The target is a DUF4279 domain-containing protein from Mesorhizobium, and the sequence used here may be one domain of it.

Target sequence: MTRITAFLSVRSETLAPHEISDLLEMDADRDVIKGSERTPPQLRPKYHGWNISCRFDDYVDLDLAIRELALRLGEKVENLFRLRNHDQVSEICVSVAIAPEHEKIPLFFSRETIAFLGKIGASLDIEYFPE

Starting antibody Fv: VH: QVQLVQSGAEVKKPGASVKVSCKASGYTSRIRGINWVRQAPGQGLEWMGDIMANPPLTQYDKKFQGRVTMTRDTSISTAYMELSRLRSDDTAVYYCAREEKDPKDGKVKAVWGQGTTVTVSS VL: DIQMTQSPSFLSASVGDRVTITCRASQGIFVFLAWYQQKPEKAPKRLIYAASQLDSGVPSRFSGSGSGTEFTLTISSLQPEDFATYYCQQYWITPYTFGQGTKLEIK

Co-folded model of the target and the binder:
């Protein structure tokens, strides 16, 4: 059962997900298509999204969860360092989703993780799934 | 499989310029970023700069103080590095490199050109 | 600039030995470190990226570890073809500097 999922998202009102893939030289796990009719009108995305994730079935600290996203980027992280300044990129976000059935997880982020988030220009979103 | 083939050796006088080419041959489905690295005789490796695939944005080591220009021509799958106002300490082998996804196992690997020897002598 | 210091500068070992090479960064580089092998008169070959991830086709006897400022390259059972010079490189902050190199000689 997944306890923690970490996401890296790149969002654009104008760049399609495959264009973001080309800029990163890396394919997404999941695309979000602006205005997709596969969702109800009130929930339709206002942006294109390029997303990757790392899932953890056991307890892991949040610092390690974000580190695994960085490891997954590998050398493609250089493309992400530049992408933060791209005129058509609306947002870069790192998100951590935490399952509600667990004990309190320490909210600790190392100096190195904070520097990484800052360098890629990412917001950090921590979310507990509701019960 | 992608290969990077560089232009041939060059001998230059101080004050001249050199333009090294790096052509991708073999199958390639995407335009990729190119790194440039040099190695002086008997010395270690030195990163010079890179050019992003799209947009073609560049980063240079400040050491090359306005002397380096990295460009590309996607129509012929070729990247270029030009170094001007050459000095004797620019004598080195110049390499291009890029990252490829290996179709056989889906993992990544770096691909390097064979190197271009540039000799700067009086 | 980030300085990368390798240790040792020279290493002599026998076939079958376990070899460890260390790379220290002058400031934290998270996990953004690569390892290269270079044989005489040849272009470098990347072995490892992101501190621990093997390039395609690299034998499993090579492994990397570390984060922050200290990193290691390990060859678990040295082979004759592993005679080479090894370099680390950080790709956290430009210029993406290399270590000075470790020359590995096979006895």
């Amino acid at each position: 059962m997944t306890r923690i999922t970490a996401f890296l998202s790149v969002r654009s009102e104008t760049l399609a997900p495959h264009e973001i893939s080309d800029l990163l030289e890396m394919d997404a796990d999941r695309d979000v298509i602006k205005g997709s009719e596969r969702t109800p009108p009130q929930l339709r995305p206002k942006y294109h999204g390029w997303n990757i994730s790392c899932r953890f079935d056991d307890y892991v600290d949040l610092d390690l969860a974000i580190r695994e996203l960085a490891l997954r980027l590998g050398e493609k992280v250089e493309n992400l360092f530049r992408l933060r300044n791209h005129d058509q990129v609306s947002e870069i976000c790192v998100s951590v989703a935490i399952a509600p059935e667990h004990e309190k997880i320490p909210l600790f982020f190392s100096r190195e993780t904070i520097a990484f988030l800052g360098k890629i220009g990412a917001s950090l979103d921590i979310e507990y799934f509701p019960e | 499989q992608v290969q990077l083939v560089q232009s041939g050796a060059e001998v230059k006088k101080p004050g001249a310029s050199v333009k090294v080419s790096c052509k991708a041959s073999g199958y390639t489905s995407r335009i990729r970023g190119i790194n440039w690295v040099r190695q002086a005789p008997g010395q270690g490796l030195e990163w010079m700069g890179d050019i992003m695939a799209n947009p073609p944005l560049t980063q240079y080591d400040k050491k090359f103080q306005g002397r380096v220009t990295m460009t590309r021509d996607t129509s012929i799958s070729t990247a270029y590095m030009e170094l001007s106002r050459l000095r004797s300490d620019d004598t080195a082998v110049y390499y291009c490199a890029r990252e490829e996804k290996d179709p056989k196992d889906g993992k990544v690997k770096a691909v390097w050109g064979q190197g271009t020897t540039v000799t700067v002598s009086s | 600039d980030i300085q990368m210091t390798q240790s040792p500068s020279f290493l002599s070992a026998s076939v079958g030995d376990r070899v460890t090479i260390t790379c220290r960064a002058s400031q934290g580089i998270f996990v953004f470190l690569a390892w290269y092998q270079q044989k005489p008169e040849k272009a470098p070959k990347r072995l490892i990226y992101a501190a621990s991830q093997l390039d395609s086709g690299v034998p499993s006897r090579f492994s990397g570890s570390g984060s922050g400022t200290e990193f290691t390259l390990t060859i678990s059972s040295l082979q004759p073809e592993d005679f080479a010079t090894y370099y680390c490189q950080q790709y956290w902050i430009t210029p993406y500097t290399f270590g000075q190199g470790t020359k590995l000689e096979i006895k």

The site is mostly helical and draws on three stretches of the target: S21 to D27, D63 to R82, and E112 to K119. Numbering runs sequentially along each chain and follows no antibody scheme. All structures, and all judgments of whether a swap helps, harms or preserves binding, are computed rather than measured. Each mutant is made from the running best and compared with it, beginning with the starting design.

## Mutant 1: light-chain 32

The swap is F to I at position 32, in CDR-L1. Light-chain F32 rests against target A70, V77, F81 and F116.

The mutant ranks lower and is set aside. It has no reliable pose, so its contacts are unknown. Isoleucine is hydrophobic, but probably covers this patch less well than a broad ring.

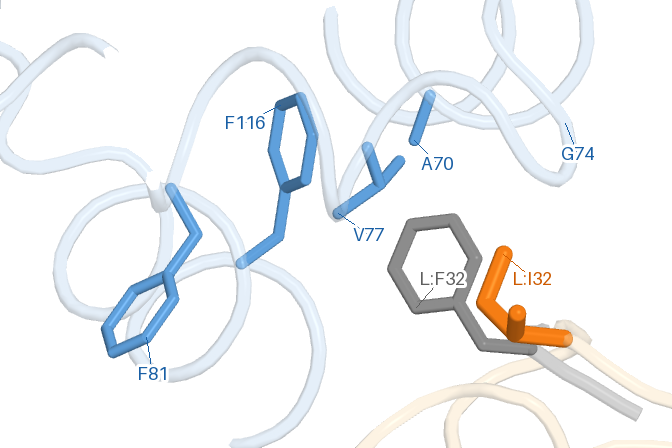
Light-chain F to I at position 32, with the old side chain gray, the new one orange, and target A70, G74, V77, F81 and F116 blue. Dashes in these pictures mark polar contacts in a single prediction; the text counts only contacts that most of the models share.

## Mutant 2: light-chain 53

Light-chain Q53, in CDR-L2, only grazes target L71. The swap is Q to V at position 53.

This is expected to reduce affinity, so glutamine stays. The mutant cannot be placed with confidence, and the faint original contact does not explain the loss.

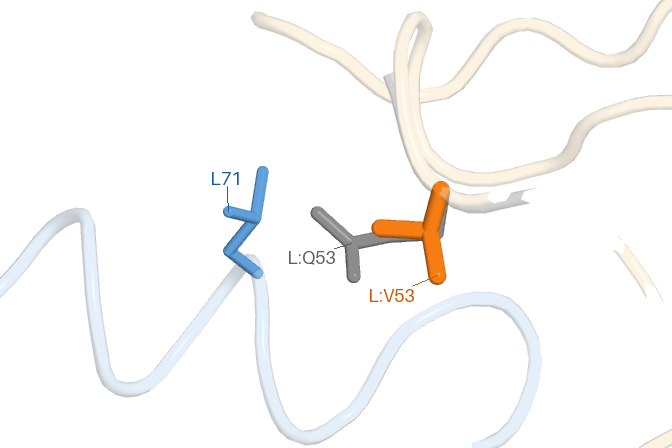
Light-chain Q to V at position 53, with target L71.

## Mutant 3: heavy-chain 55

The swap is P to Q at position 55, in CDR-H2, where the proline brushes target L23.

The result is a far poorer predicted binder, with an uncertain pose. Proline may help shape the loop, or a polar side chain may sit badly beside leucine.

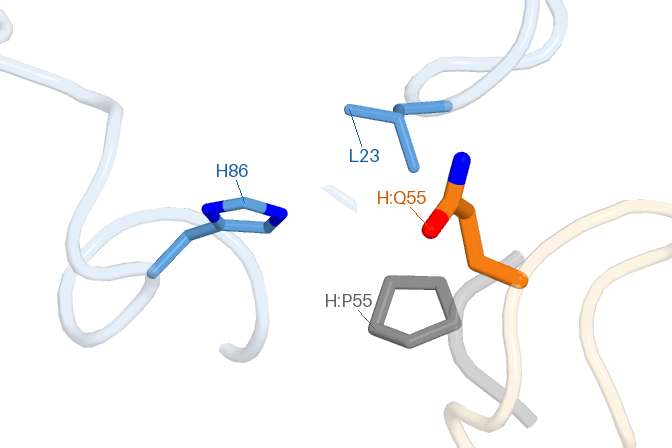
Heavy-chain P to Q at position 55, with target L23 and H86.

## Mutant 4: heavy-chain 50

Heavy-chain D50, in CDR-H2, forms a salt bridge with target R82 but also lies near the like-charged target E78. The swap is D to T at position 50.

The mutant ranks lower, and no dependable structure emerges. Removing the charge presumably costs more in attraction to R82 than it saves in repulsion from E78.

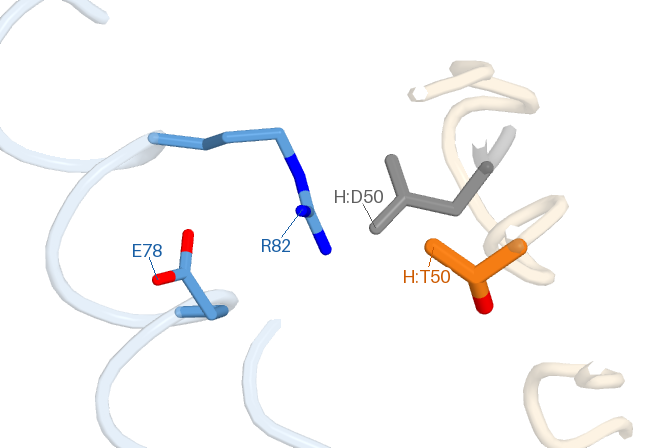
Heavy-chain D to T at position 50, with target E78 and R82.

## Mutant 5: heavy-chain 33

The swap is G to N at position 33, in CDR-H1. The glycine makes a backbone hydrogen bond to target E25.

Reduced affinity is expected, and the swap is dropped. The new contacts are unresolved. Asparagine may add bulk without finding a partner that repays it.

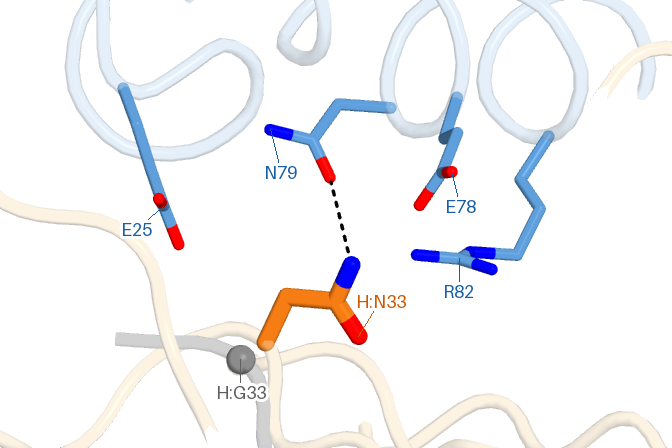
Heavy-chain G to N at position 33, with target E25, E78, N79 and R82.

## Mutant 6: light-chain 32

The swap is F to L at position 32, replacing the ring that meets target A70, V77, F81 and F116.

This is a poorer predicted binder, without a settled pose. Leucine branches farther from the backbone than isoleucine and also falls short, which suggests the missing ring is the issue.

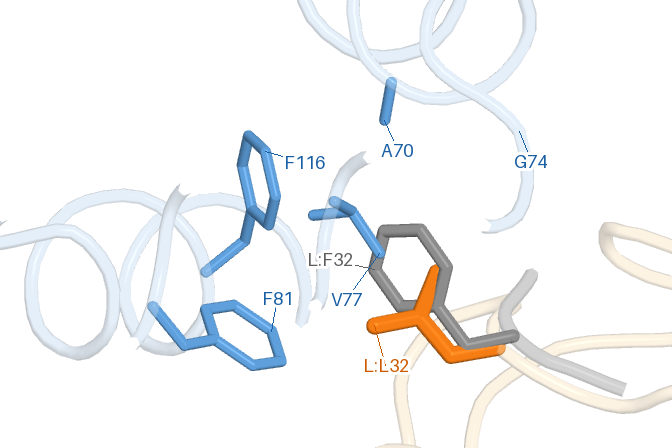
Light-chain F to L at position 32, with target A70, G74, V77, F81 and F116.

## Mutant 7: light-chain 52

Light-chain S52, in CDR-L2, has marginal contact with target L71. The swap is S to R at position 52.

It ranks far lower, so serine stays. No trustworthy pose shows why, though a long, charged side chain may be hard to accommodate beside L71.

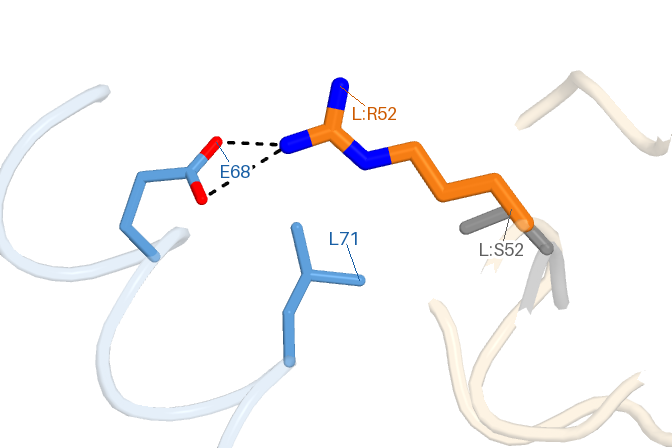
Light-chain S to R at position 52, with target E68 and L71.

## Mutant 8: light-chain 32

The swap is F to V at position 32. The phenylalanine lies on target A70, V77, F81 and F116.

The mutant ranks lower and its placement is uncertain. Valine is likely too short to span these residues.

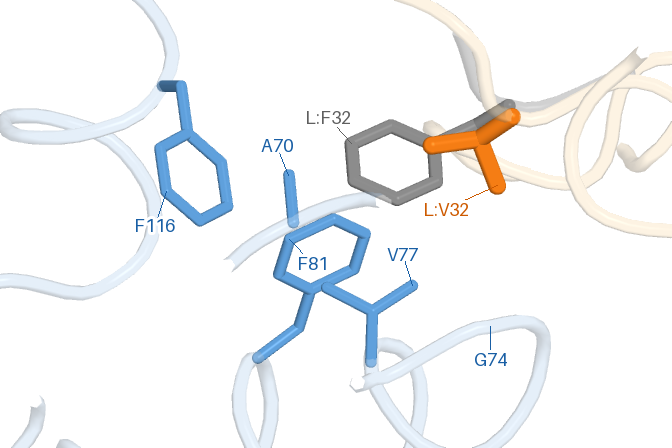
Light-chain F to V at position 32, laid onto the running best's pose, with target A70, G74, V77, F81 and F116.

## Mutant 9: heavy-chain 30

Heavy-chain R30, in CDR-H1, forms salt bridges with target D22 and D27. The swap is R to Y at position 30.

The change is expected to reduce affinity and is not kept. There is no firm pose, but neutral tyrosine cannot form salt bridges, a plausible cost at this acidic stretch.

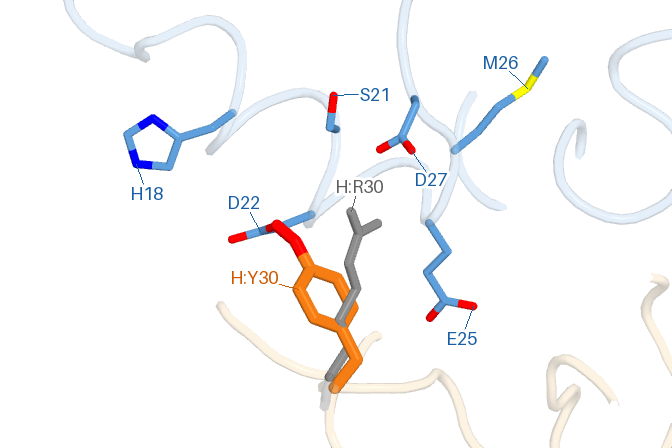
Heavy-chain R to Y at position 30, with target H18, S21, D22, E25, M26 and D27.

## Mutant 10: heavy-chain 55

The swap is P to R at position 55, where proline lightly touches target L23.

The mutant ranks far lower and lacks a reliable structure. As with glutamine, a long polar side chain may be a poor neighbour for L23.

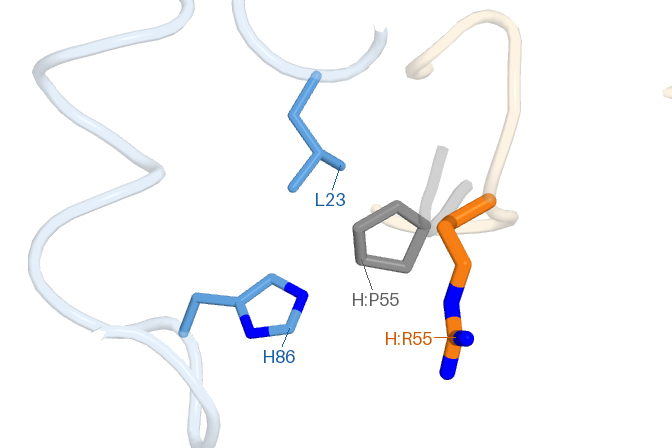
Heavy-chain P to R at position 55, laid onto the running best's pose, with target L23 and H86.

## Mutant 11: light-chain 30

Light-chain F30, in CDR-L1, lies across target R67, A70, E112, T113 and F116. The swap is F to Q at position 30.

A poorer predicted binder results, and its contacts cannot be assigned. A flexible amide probably fails to replace the ring's flat packing surface.

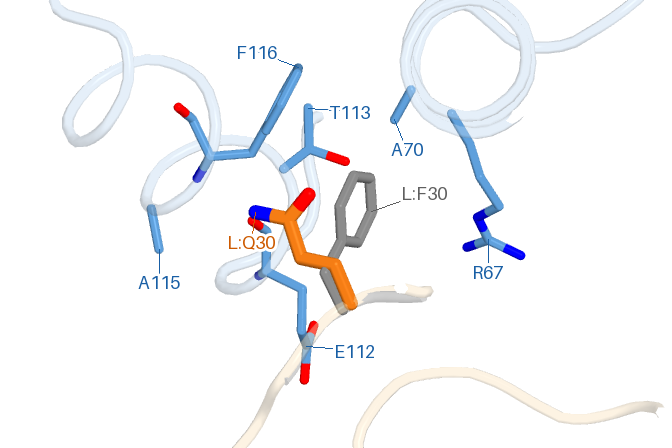
Light-chain F to Q at position 30, laid onto the running best's pose, with target R67, A70, E112, T113, A115 and F116.

## Mutant 12: heavy-chain 55

The swap is P to L at position 55, again replacing the proline that skims target L23.

The mutant ranks about the same, so the running best keeps proline. Heavy-chain L55 packs against L23, while heavy-chain N54 now contacts target D22 and hydrogen bonds to its backbone. Packing is lost between heavy-chain R32 and target E25, and between heavy-chain E99 and target K76. Gains and losses seem to cancel. Since leucine is tolerated, polarity probably explains the glutamine and arginine results better than loss of proline's rigidity.

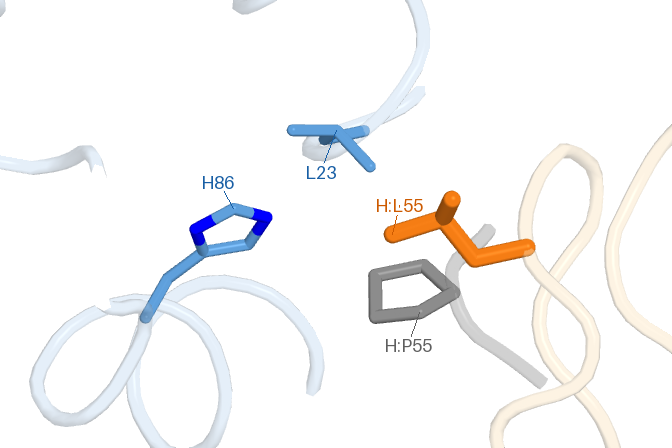
Heavy-chain P to L at position 55, with target L23 and H86.

## Mutant 13: light-chain 32

The swap is F to D at position 32, facing target A70, V77, F81 and F116.

This is expected to reduce affinity sharply, and no credible pose is found. Beyond losing the ring, aspartate would have to shed water with no compensating charge in the patch, which likely explains why it fares worse than the aliphatic swaps.

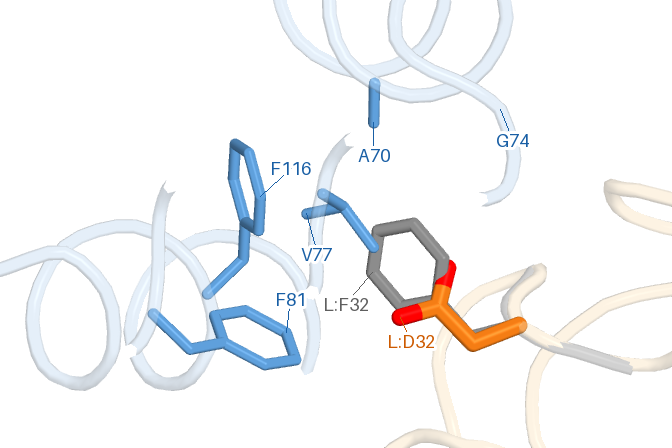
Light-chain F to D at position 32, laid onto the running best's pose, with target A70, G74, V77, F81 and F116.

## Mutant 14: heavy-chain 33

The swap is G to K at position 33, where glycine hydrogen bonds through its backbone to target E25.

The mutant ranks far higher and becomes the running best. Heavy-chain K33 keeps that bond and adds a salt bridge with target E78, although heavy-chain E99 stops packing against target K76. Lysine has the reach and charge that asparagine lacks, the likely source of the gain. It may also ease the repulsion between target E78 and heavy-chain D50.

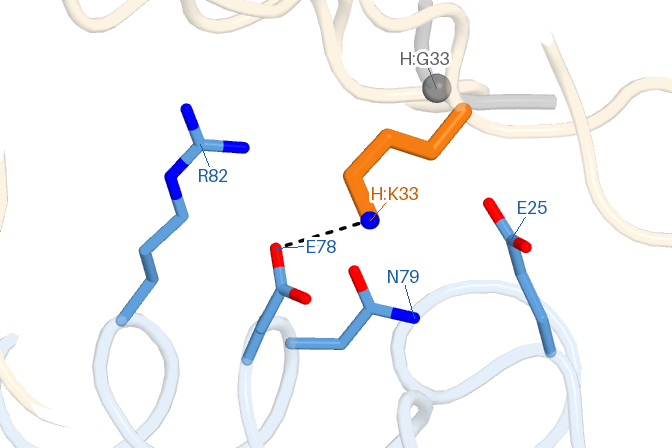
Heavy-chain G to K at position 33, with target E25, E78, N79 and R82.

## Mutant 15: light-chain 30

The swap is F to Y at position 30. In the running best, light-chain F30 contacts target R67, A70, E112 and F116.

This is a better predicted binder, and the swap is carried forward. Light-chain Y30 meets target A70, E112, T113 and F116, and heavy-chain R32 gains a hydrogen bond to the backbone of target E25. Unlike glutamine, tyrosine preserves the ring, and its hydroxyl may suit the polar rim of the patch.

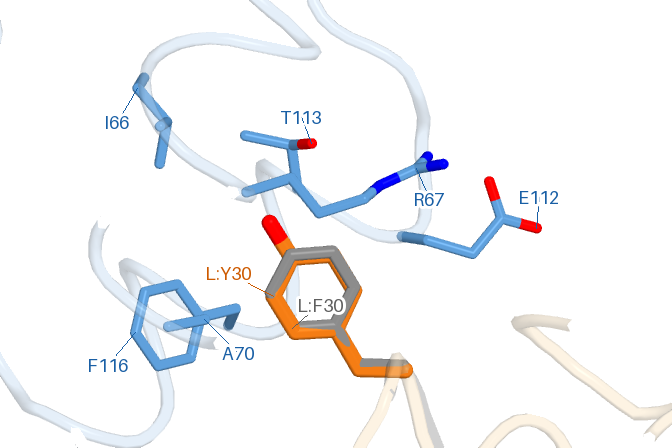
Light-chain F to Y at position 30, with target I66, R67, A70, E112, T113 and F116.

## Mutant 16: light-chain 93

Light-chain I93, in CDR-L3, scarcely reaches target K119. The swap is I to D at position 93.

It is expected to enhance affinity and joins the running best. Light-chain D93 forms a salt bridge with K119. Elsewhere, heavy-chain R30 regains a bridge with target D22 that had lapsed, and light-chain W92 loses its packing against target F81. Turning a marginal contact into a charge pair probably accounts for the benefit.

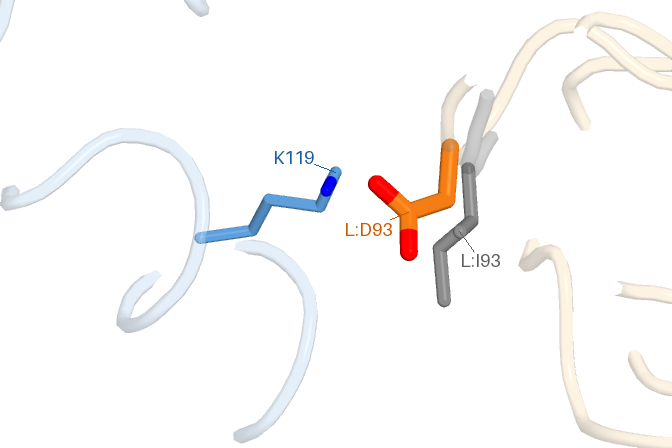
Light-chain I to D at position 93, with target K119.

## Mutant 17: heavy-chain 50

The swap is D to Q at position 50. Heavy-chain D50 still pairs with target R82 and sits near target E78.

The mutant ranks far lower, so aspartate stays. Heavy-chain Q50 only grazes E78, and the bridge to R82 is gone. Together with the threonine result, this suggests that the negative charge matters here.

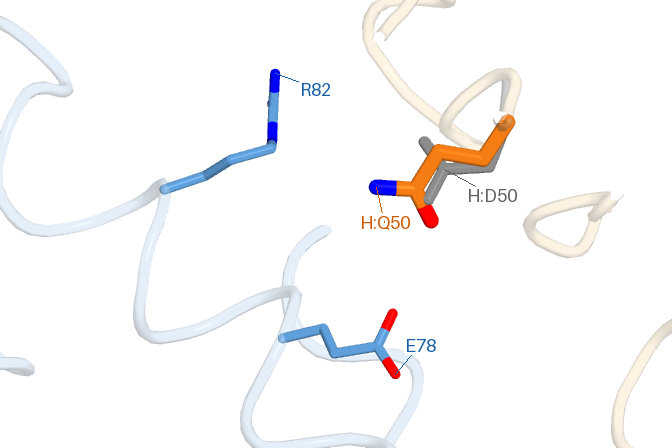
Heavy-chain D to Q at position 50, with target E78 and R82.

## The overall best

Mutant 16 is the overall best and ranks far higher than the start, with a confidently predicted interface. It carries heavy-chain G to K at position 33, light-chain F to Y at position 30, and light-chain I to D at position 93.

Final sequence: VH: QVQLVQSGAEVKKPGASVKVSCKASGYTSRIRKINWVRQAPGQGLEWMGDIMANPPLTQYDKKFQGRVTMTRDTSISTAYMELSRLRSDDTAVYYCAREEKDPKDGKVKAVWGQGTTVTVSS VL: DIQMTQSPSFLSASVGDRVTITCRASQGIYVFLAWYQQKPEKAPKRLIYAASQLDSGVPSRFSGSGSGTEFTLTISSLQPEDFATYYCQQYWDTPYTFGQGTKLEIK

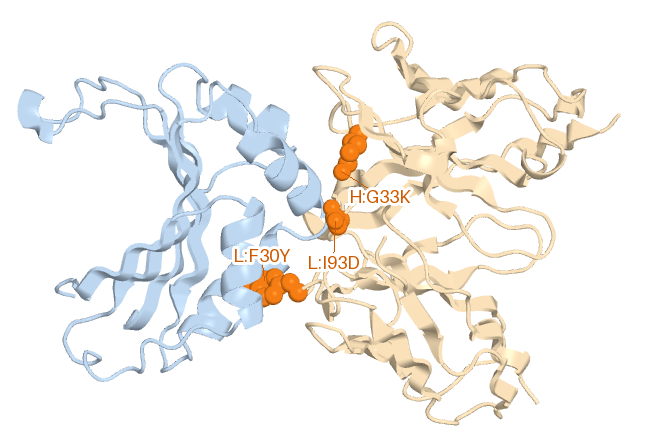
The whole final complex, with the target pale blue, the binder pale orange, and side chains that differ from the start as orange spheres.

## What this target wants

The predictions favor an aromatic core flanked by charge pairs. Light-chain Y30 and F32 cover the patch around target A70 and F116. Light-chain Y91 and W92 extend the modelled packing, though neither is varied here.

Around that core, the favored residues are lysine at heavy-chain 33 for target E78, aspartate at heavy-chain 50 for target R82, arginine at heavy-chain 30 for target D22, and aspartate at light-chain 93 for target K119. Heavy-chain 55 accepts nonpolar proline or leucine.

The predictions disfavor losing the ring at light-chain 30 or 32, especially for an acid at 32, and removing the charge at heavy-chain 30 or 50. Even lightly touching positions are sensitive: glutamine or arginine at heavy-chain 55, arginine at light-chain 52 and valine at light-chain 53 are all expected to reduce affinity.